# Reshaping a minibinder against an antitoxin

The target, an antitoxin or one domain of it: MYMTVLSLADARASLSKHVESAVTTHERFEITRNGARVAVLMSAEDYDALVETVDILSNPDEVAALRTAIAELESGDVSSADEVRAAMVARGRLAG

The starting design, an 81-residue minibinder: SRAFFEYALYLSVALKSGKPVDPYVIVTLLAKMVDEMGDYKSLTLDILERAKKYFEKQEGEENKKSLELVKEMIKAVEAED

Folding the sequences together gives this model.
């Protein structure tokens, strides 16, 4: 996946715009200075998600529990698209 | 809860794998993500868009129904404040 590349000068010039894009569209920016990668701009949401993902992957018990939970789901605790739509409408998440 | 991130992790890997994924699993987990997303609207939309692209390439009745459901989920999540 390509990240948008910004010079340090470009990042400084339009910081608010790039922060808004990072927050609203999940965009990530690579900031260069004299041609070298020196920083990354991402939303706080993306940073938290990355840290949480690393925490899960770093814990073998959590990885094993995730595999077990997915295997149990695949064996019978799943719903069709029609059933999911109906349930989501019933709980106000989708318009009926 | 950490379950939300676990669903996101599983779907990110599964939808990128190039292998067929059970549409029942995908839509069940997506519904859980939408219910539990809290402040993580943008991550939820990213996974929904990946699922949309996945289903656009699939054939069959359940995959087509799943595509339409994912489109509805995207609209609903985008409309939340």
């Amino acid at each position: 996946m390509y990240m948008t590349v910004l010079s340090l000068a470009d990042a400084r010039a339009s910081l608010s715009k790039h922060v808004e894009s990072a927050v609203t569209t999940h965009e990530r920016f690579e900031i260069t200075r004299n041609g070298a990668r020196v920083a990354v701009l991402m939303s706080a949401e993306d940073y938290d998600a990355l840290v949480e993902t690393v925490d899960i992957l770093s814990n073998p018990d959590e990885v094993a529990a995730l595999r077990t939970a997915i295997a149990e789901l695949e064996s019978g605790d799943v719903s069709s698209a029609d059933e999911v739509r109906a349930a989501m409408v019933a709980r106000g998440r989708l318009a009926g | 809860s950490r379950a939300f991130f676990e669903y996101a992790l599983y779907l990110s890997v599964a939808l990128k794998s190039g292998k067929p994924v059970d549409p029942y699993v995908i839509v069940t987990l997506l519904a859980k993500m939408v219910d539990e997303m809290g402040d993580y609207k943008s991550l939820t939309l990213d996974i929904l868009e990946r699922a949309k692209k996945y289903f656009e390439k699939q054939e069959g009745e359940e995959n087509k129904k799943s595509l339409e459901l994912v489109k509805e989920m995207i609209k609903a999540v985008e409309a939340e404040d």

The site was long and mostly helical. Binder helix 1 lay against the target's Ile56, Leu57 and Leu66, with the acidic Glu52 and Glu62 nearby. Helix 2 ran past the target's Leu73 and its Val78 to Ser80 loop toward Met88 and Arg93, while helix 4 met target residues 80 to 88.

All structures and binding effects here were predicted by computation, not measured in a laboratory. Each variant carried its replacements on the working design, the best binder up to that point.

## Tyrosine in place of Glu6

The binder's Glu6 lay on the target's Ile56 and Leu66, close to the like charge of target Glu62. The variant was predicted to bind far more avidly and became the working design. Tyr6 kept those contacts, added the target's Ala65, and both packed against and hydrogen-bonded to target Glu62. The ring probably suited this hydrophobic patch, while its hydroxyl turned a repulsive neighbour into a partner.

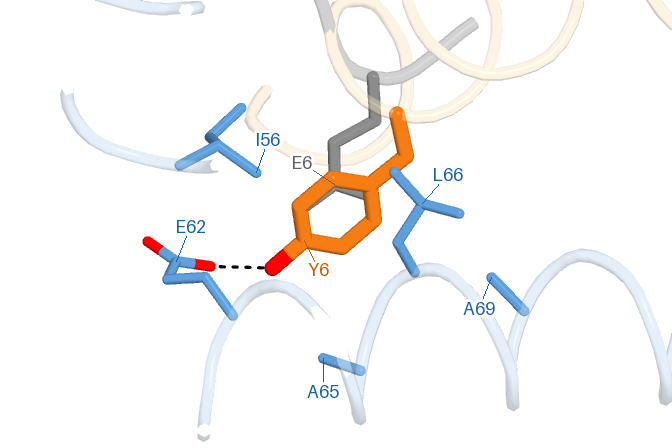
Tyrosine (orange) in place of Glu6 (gray), with the target's Ile56, Glu62, Ala65 and Leu66 in blue. Only one of the repeated predictions is pictured each time, with dashes for its possible hydrogen bonds; the discussion ignores those that don't recur across predictions.

## Arginine in place of Phe5, phenylalanine of Tyr7, tyrosine of Leu9 and asparagine of Tyr40

Phe5 covered the target's Ala49, Glu52 and Ile56, and Leu9 its Thr53, Ile56, Leu57 and Leu66. Tyr7 grazed target Ile70, and Tyr40 met target Glu45 and Ala49. Next to the working design, modelled binding was far worse. Arg5 formed a salt bridge with target Glu52 and Phe7 reached target Ala69, but Tyr9 kept only Thr53 and Asn40 had no steady partner. Lost hydrophobic packing plausibly outweighed the new ion pair.

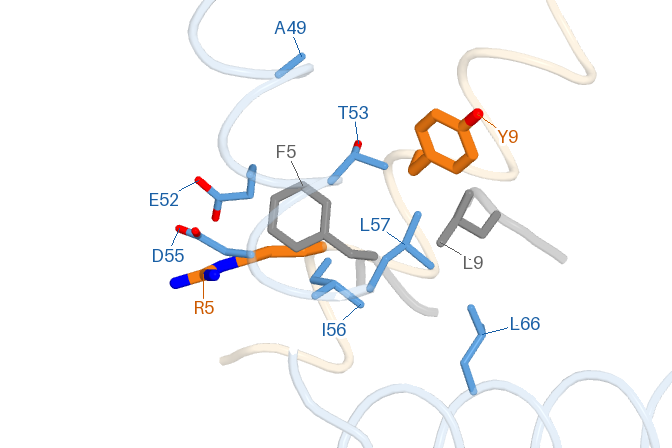
Arginine in place of Phe5 and tyrosine in place of Leu9, with the target's Glu52, Thr53, Ile56 and Leu57.

## Tryptophan in place of Tyr6, arginine of Tyr24, glutamate of Asp39 and tyrosine of Lys65

Tyr6 hydrogen-bonded to target Glu62, Tyr24 lay along the target's Val78 loop, Asp39 brushed target Glu45, and Lys65 paired with target Asp82. In the prediction, these replacements strongly disfavored complex formation. Trp6 and Arg24 still packed, but the hydrogen bond and salt bridge were gone, and Glu39 brought its charge close to Glu45. Any of these could have contributed.

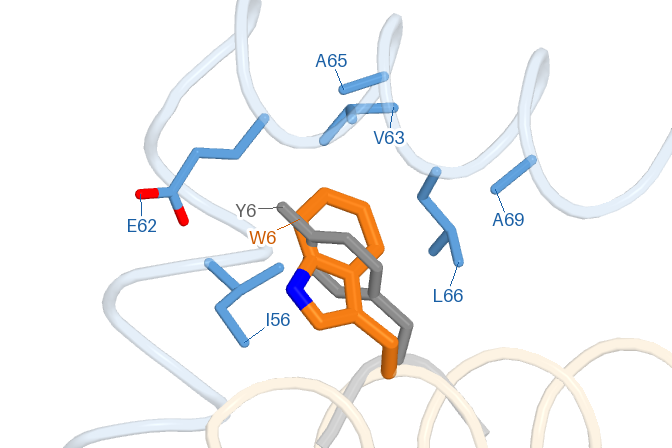
Tryptophan in place of Tyr6, with the target's Ile56, Glu62, Ala65 and Leu66.

## Glutamine in place of Tyr7 and alanine of Val25

Tyr7 only skimmed the target's Ile70, and Val25 rested on its Leu73. Carrying this pair, the binder was impaired in computed binding. Ala25 still touched Leu73, but Gln7 found no stable contact, and the binder's Thr28 and Leu29 lost Leu73 and Ile70, respectively. Less nonpolar bulk may have loosened the packing nearby.

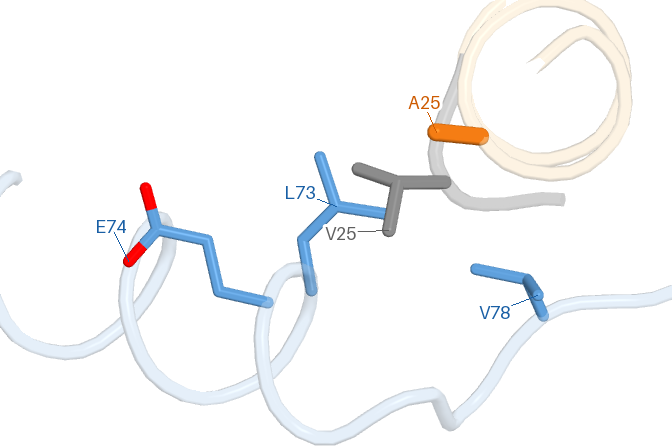
Alanine in place of Val25, with the target's Leu73, Glu74 and Val78.

## Asparagine in place of Tyr24, glutamate of Asp35, arginine of Tyr40 and tryptophan of Ala76

Tyr24 lined the target's Val78 loop, Asp35 paired with its Arg91 and Arg93, Tyr40 met its Glu45 and Ala49, and Ala76 grazed its Arg93 and Leu94. The model made this variant a much looser binder. Asn24 stayed on the loop, and Trp76 settled against Arg93 and Leu94. Glu35 kept the salt bridges but lost a backbone hydrogen bond to Arg93, Arg40 hardly made contact, and helix 1 shed some packing. These scattered losses pointed to no single cause.

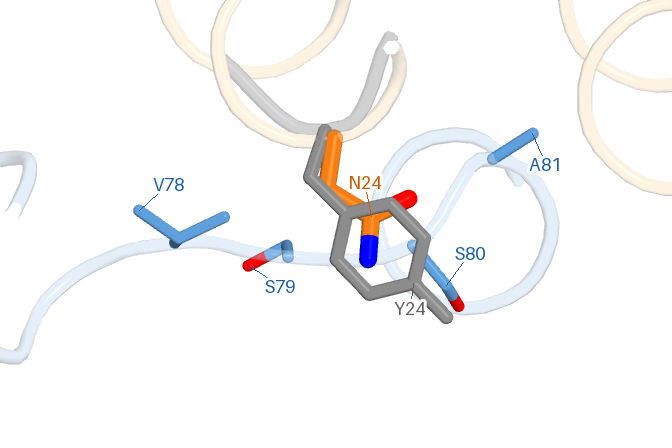
Asparagine in place of Tyr24, with the target's Val78, Ser79 and Ser80.

## Isoleucine in place of Leu9 and glutamate of Val13

Leu9 sat among the target's Thr53, Ile56, Leu57 and Leu66, while Val13 had no steady target contact. The pair made for a better predicted binder, which became the working design. Ile9 touched the same residues and Glu13 remained free, so the contacts did not explain the gain or show which replacement produced it.

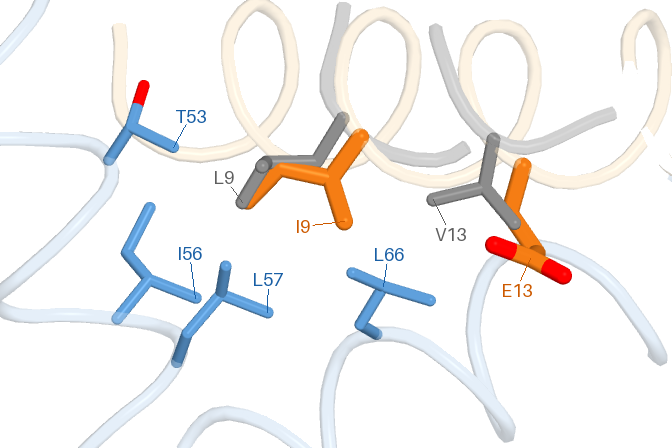
Isoleucine in place of Leu9 and glutamate in place of Val13, with the target's Thr53, Ile56, Leu57 and Leu66.

## Leucine in place of Arg2, threonine of Tyr24, tyrosine of Lys32 and isoleucine of Val34

Arg2 formed salt bridges with the target's Glu52 and Glu62. Tyr24 lay on the target's Val78 loop, Lys32 on its Leu73, and Val34 on its Met88 and Arg93. The variant was expected to bind far less avidly. Tyr32 and Ile34 preserved the old contacts, but the binder's Thr24 lost target Ser80, and Leu2 retained only target Ile56. Removing a positive charge from between acidic residues seemed the likeliest cost, although it was never tested alone.

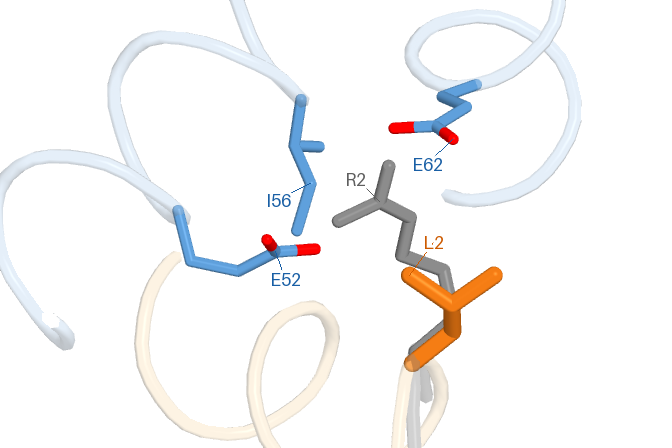
Leucine in place of Arg2, with the target's Glu52, Ile56 and Glu62.

## Glutamine in place of Leu69

The binder's Leu69 nestled against the target's Ala81, Val84 and Arg85. With glutamine there, predicted binding was far worse than for the working design. The complex could not be modelled with confidence, so no new contacts could be assigned. Presumably a polar amide was poorly tolerated where leucine had covered nonpolar surface.

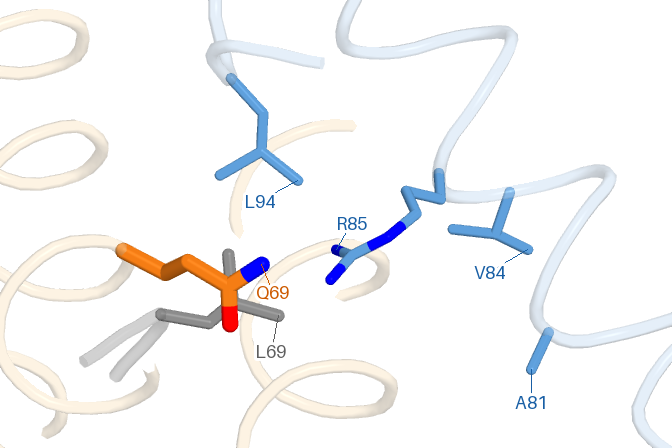
Glutamine in place of Leu69, with the target's Ala81, Val84 and Arg85.

## Arginine in place of Tyr40 and methionine of Leu69

Tyr40 leaned on the target's Ala49, and Leu69 on its Ala81, Val84 and Arg85. Together, the replacements were computed to disfavor complex formation. Arg40 traded Ala49 for a backbone hydrogen bond to target Glu45, Met69 lost Ala81, and the binder's Ala31 and Val34 slipped off target Met88. Methionine may have fitted less snugly than leucine, but Arg40 could equally have been responsible.

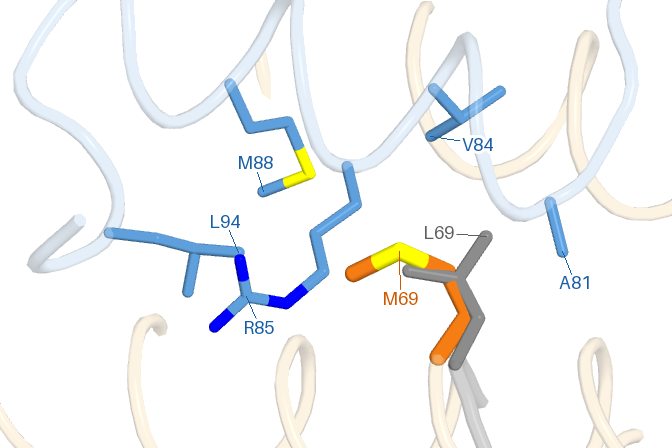
Methionine in place of Leu69, with the target's Ala81, Val84, Arg85 and Met88.

## Arginine in place of Lys41

Lys41 rested against the target's His26. Carrying arginine, the binder was essentially unchanged in modelled binding, and the working design stood. Arg41 made a backbone hydrogen bond to target Glu45 instead. Either long, basic side chain apparently served at this end of the interface.

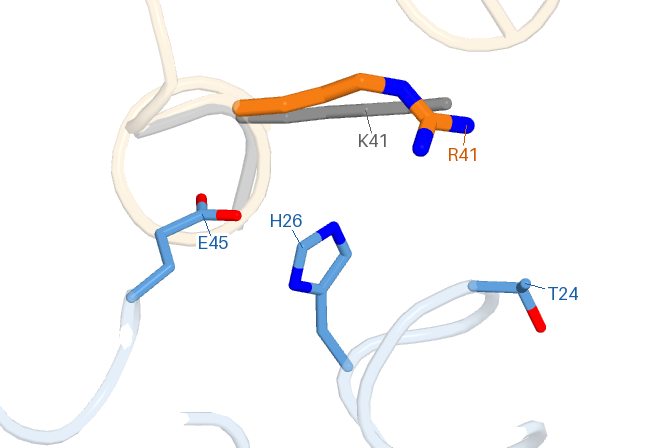
Arginine in place of Lys41, with the target's Thr24, His26 and Glu45.

## Glutamate in place of Tyr6 and lysine of Tyr24

Tyr6 spanned the target's Ile56, Glu62, Ala65 and Leu66, and Tyr24 followed its Val78 loop. The prediction was for looser binding than the working design's. Lys24 kept the loop contacts, whereas Glu6 held only Ile56 and Leu66. Since this undid the first replacement, position 6 was the more probable cause.

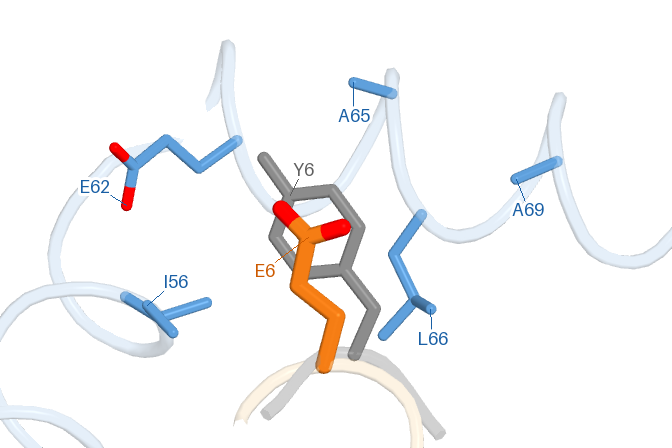
Glutamate in place of Tyr6, with the target's Ile56, Glu62, Ala65 and Leu66.

## Leucine in place of Ala76

Ala76 scarcely reached the target's Arg93 and Leu94. Leucine made for about as good a predicted binder and was not kept. Leu76 packed against both residues, but the binder's Ala31 and Val34 lost target Met88, so gain and loss may have cancelled.

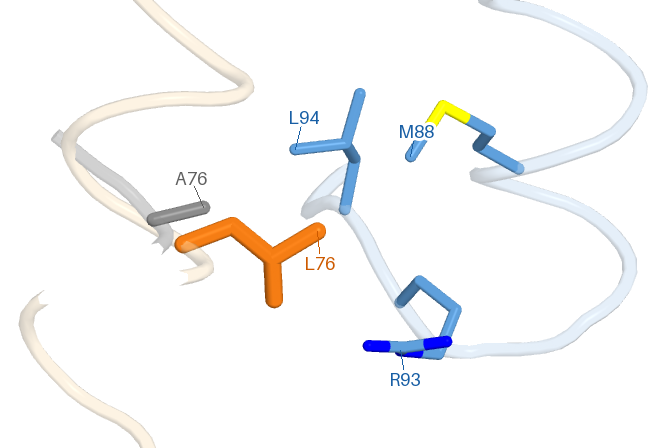
Leucine in place of Ala76, with the target's Met88, Arg93 and Leu94.

## Glutamate in place of Tyr6, leucine of Ile9, valine of Glu13 and arginine of Lys32

Tyr6 and Ile9 shared the target's Ile56 and Leu66, Glu13 had no steady partner, and Lys32 lay on target Leu73. This variant was predicted to bind much less avidly. Arg32 found a salt bridge with target Asp77, but Glu6 again sat near the charge of target Glu62, Leu9 lost target Thr53 and Leu66, and Val13 stayed free. Helix 1 had reverted to its starting sequence, and the new ion pair apparently could not compensate.

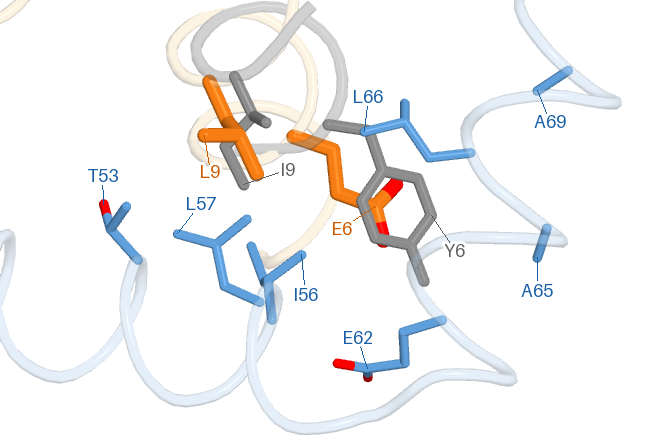
Leucine in place of Ile9 and glutamate in place of Tyr6, with the target's Ile56, Leu57, Glu62 and Leu66.

## Leucine in place of Tyr24

Tyr24 lay along the target's Val78, Ser79 and Ser80. The variant bound about equally well in the model, and tyrosine stayed. Leu24 covered the same stretch, suggesting that an aromatic ring was unnecessary there.

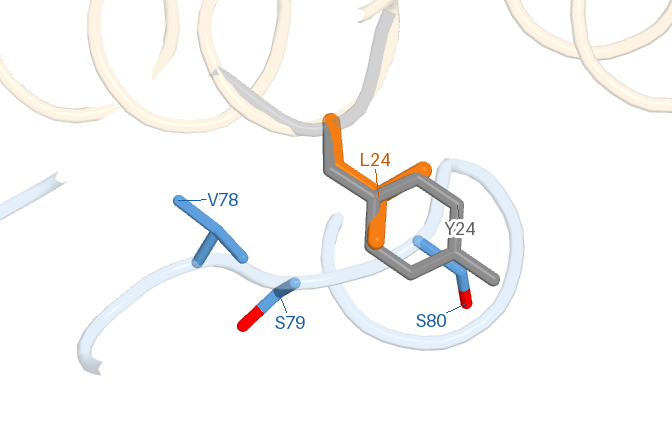
Leucine in place of Tyr24, with the target's Val78, Ser79 and Ser80.

## Arginine in place of Lys41 and leucine of Glu80

Lys41 touched the target's His26, and the binder's Glu80 paired with target Arg93. The replacements left predicted complex formation largely unaffected and were not adopted. Arg41 again made a backbone hydrogen bond to target Glu45, while Leu80 had no lasting contact. Because Arg41 alone had been neutral, the salt bridge near the binder's terminus probably contributed little.

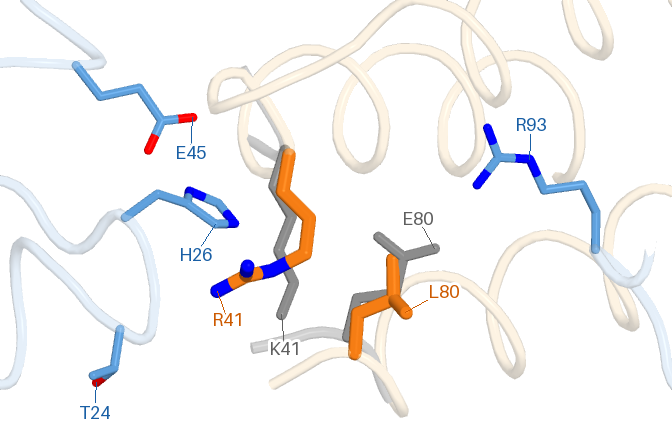
Arginine in place of Lys41 and leucine in place of Glu80, with the target's His26, Glu45 and Arg93.

## Isoleucine in place of Leu29, glycine of Ala31, asparagine of Asp39 and glycine of Ser42

Leu29 touched the target's Ile70 and Leu73, Ala31 its Met88, and Ser42 its His26. Asp39 sat against the like-charged target Glu45. With these replacements the binder was improved in computed binding and became the working design. Ile29 kept only Leu73 and the glycines hardly touched the target, but Asn39 met Glu45 without repulsion. The binder's Tyr7, Leu43 and Glu62 gained the target's Leu73, Ala49 and Ser80, respectively. Charge relief and a slight resettling were both plausible, though no replacement was isolated.

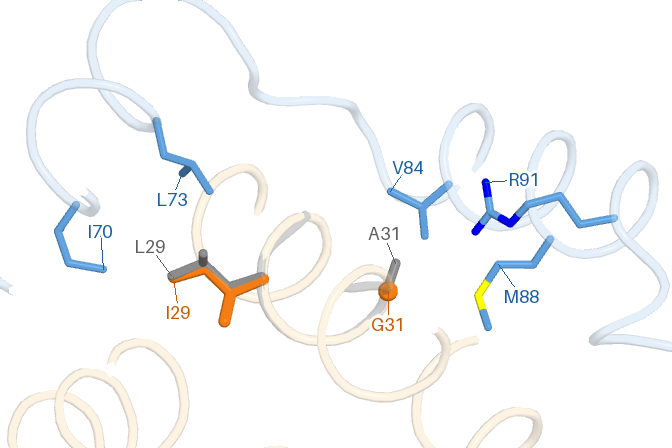
Isoleucine in place of Leu29 and glycine in place of Ala31, with the target's Ile70, Leu73, Val84 and Met88.

## Phenylalanine in place of Met73

The binder's Met73 lay against the target's Met88. The model put the variant on par with the working design, which was retained. Phe73 also reached target Val84 and Leu94, yet the broader contact brought no evident advantage.

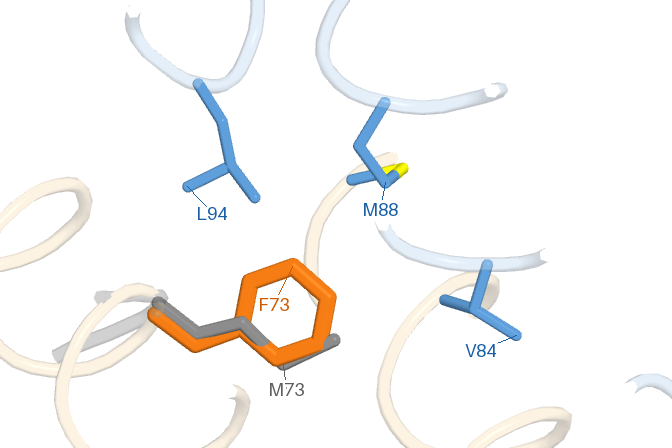
Phenylalanine in place of Met73, with the target's Val84, Met88 and Leu94.

## Phenylalanine in place of Leu45

The binder's Leu45 just brushed the target's His26. Phenylalanine made for an essentially unchanged predicted binder and was not carried forward. The ring did pack against His26, but that contact was perhaps too peripheral to matter.

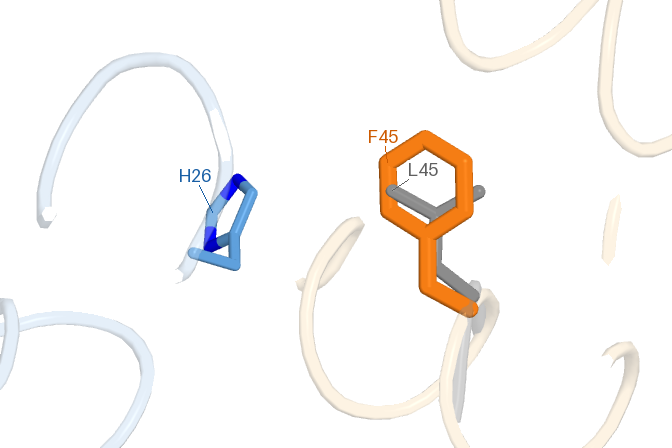
Phenylalanine in place of Leu45, with the target's His26.

## Threonine in place of Ile9 and glutamine of Ile29

Ile9 sat among the target's Thr53, Ile56, Leu57 and Leu66, and Ile29 on its Leu73. The variant was expected to bind far less avidly than the working design. Gln29 still touched Leu73, but Thr9 retained only Leu66. Both replacements put polar groups against hydrophobic surface, and threonine was probably also too small to span its patch.

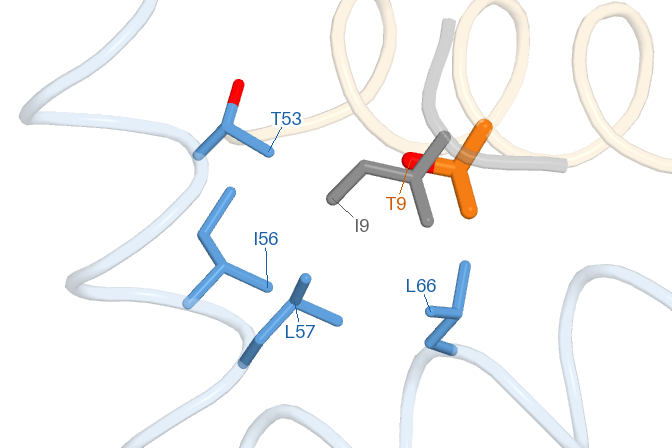
Threonine in place of Ile9, with the target's Thr53, Ile56, Leu57 and Leu66.

## The final design and what the target wants

The best design carried Tyr6, Ile9, Glu13, Ile29, Gly31, Asn39 and Gly42. It was predicted to bind far better than the starting design, with a confidently modelled interface.

Its sequence: SRAFFYYAIYLSEALKSGKPVDPYVIVTILGKMVDEMGNYKGLTLDILERAKKYFEKQEGEENKKSLELVKEMIKAVEAED

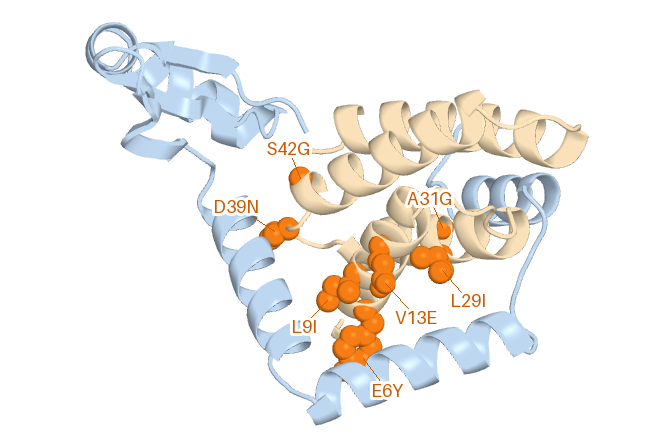
The whole final complex, with the target pale blue, the binder pale orange and side chains that differ from the start as orange spheres.

The predictions favored hydrophobic coverage of the target's Ile56, Leu57 and Leu66, supplied by the binder's Phe5, Tyr6 and a branched aliphatic residue at position 9. Tyrosine at 6, which also hydrogen-bonded to target Glu62, was the clearest single gain. Leucine at binder position 69, against target Ala81 and Val84, was the clearest single requirement. With less certainty, the predictions favored nonpolar side chains around target Leu73, Tyr40 on target Ala49, and a neutral residue at 39. The best design also kept charge pairs from Arg2 to target Glu52 and Glu62, from Asp35 to target Arg91 and Arg93, and from Lys65 to target Asp82.

Extra bulk at binder positions 45, 73 and 76 brought no predicted benefit, and positions 24, 41 and 80 tolerated some change. The things to avoid, on these predictions, were acidic side chains beside the target's glutamates, polar residues at binder positions 9 and 69, and salt bridges gained at the expense of hydrophobic packing.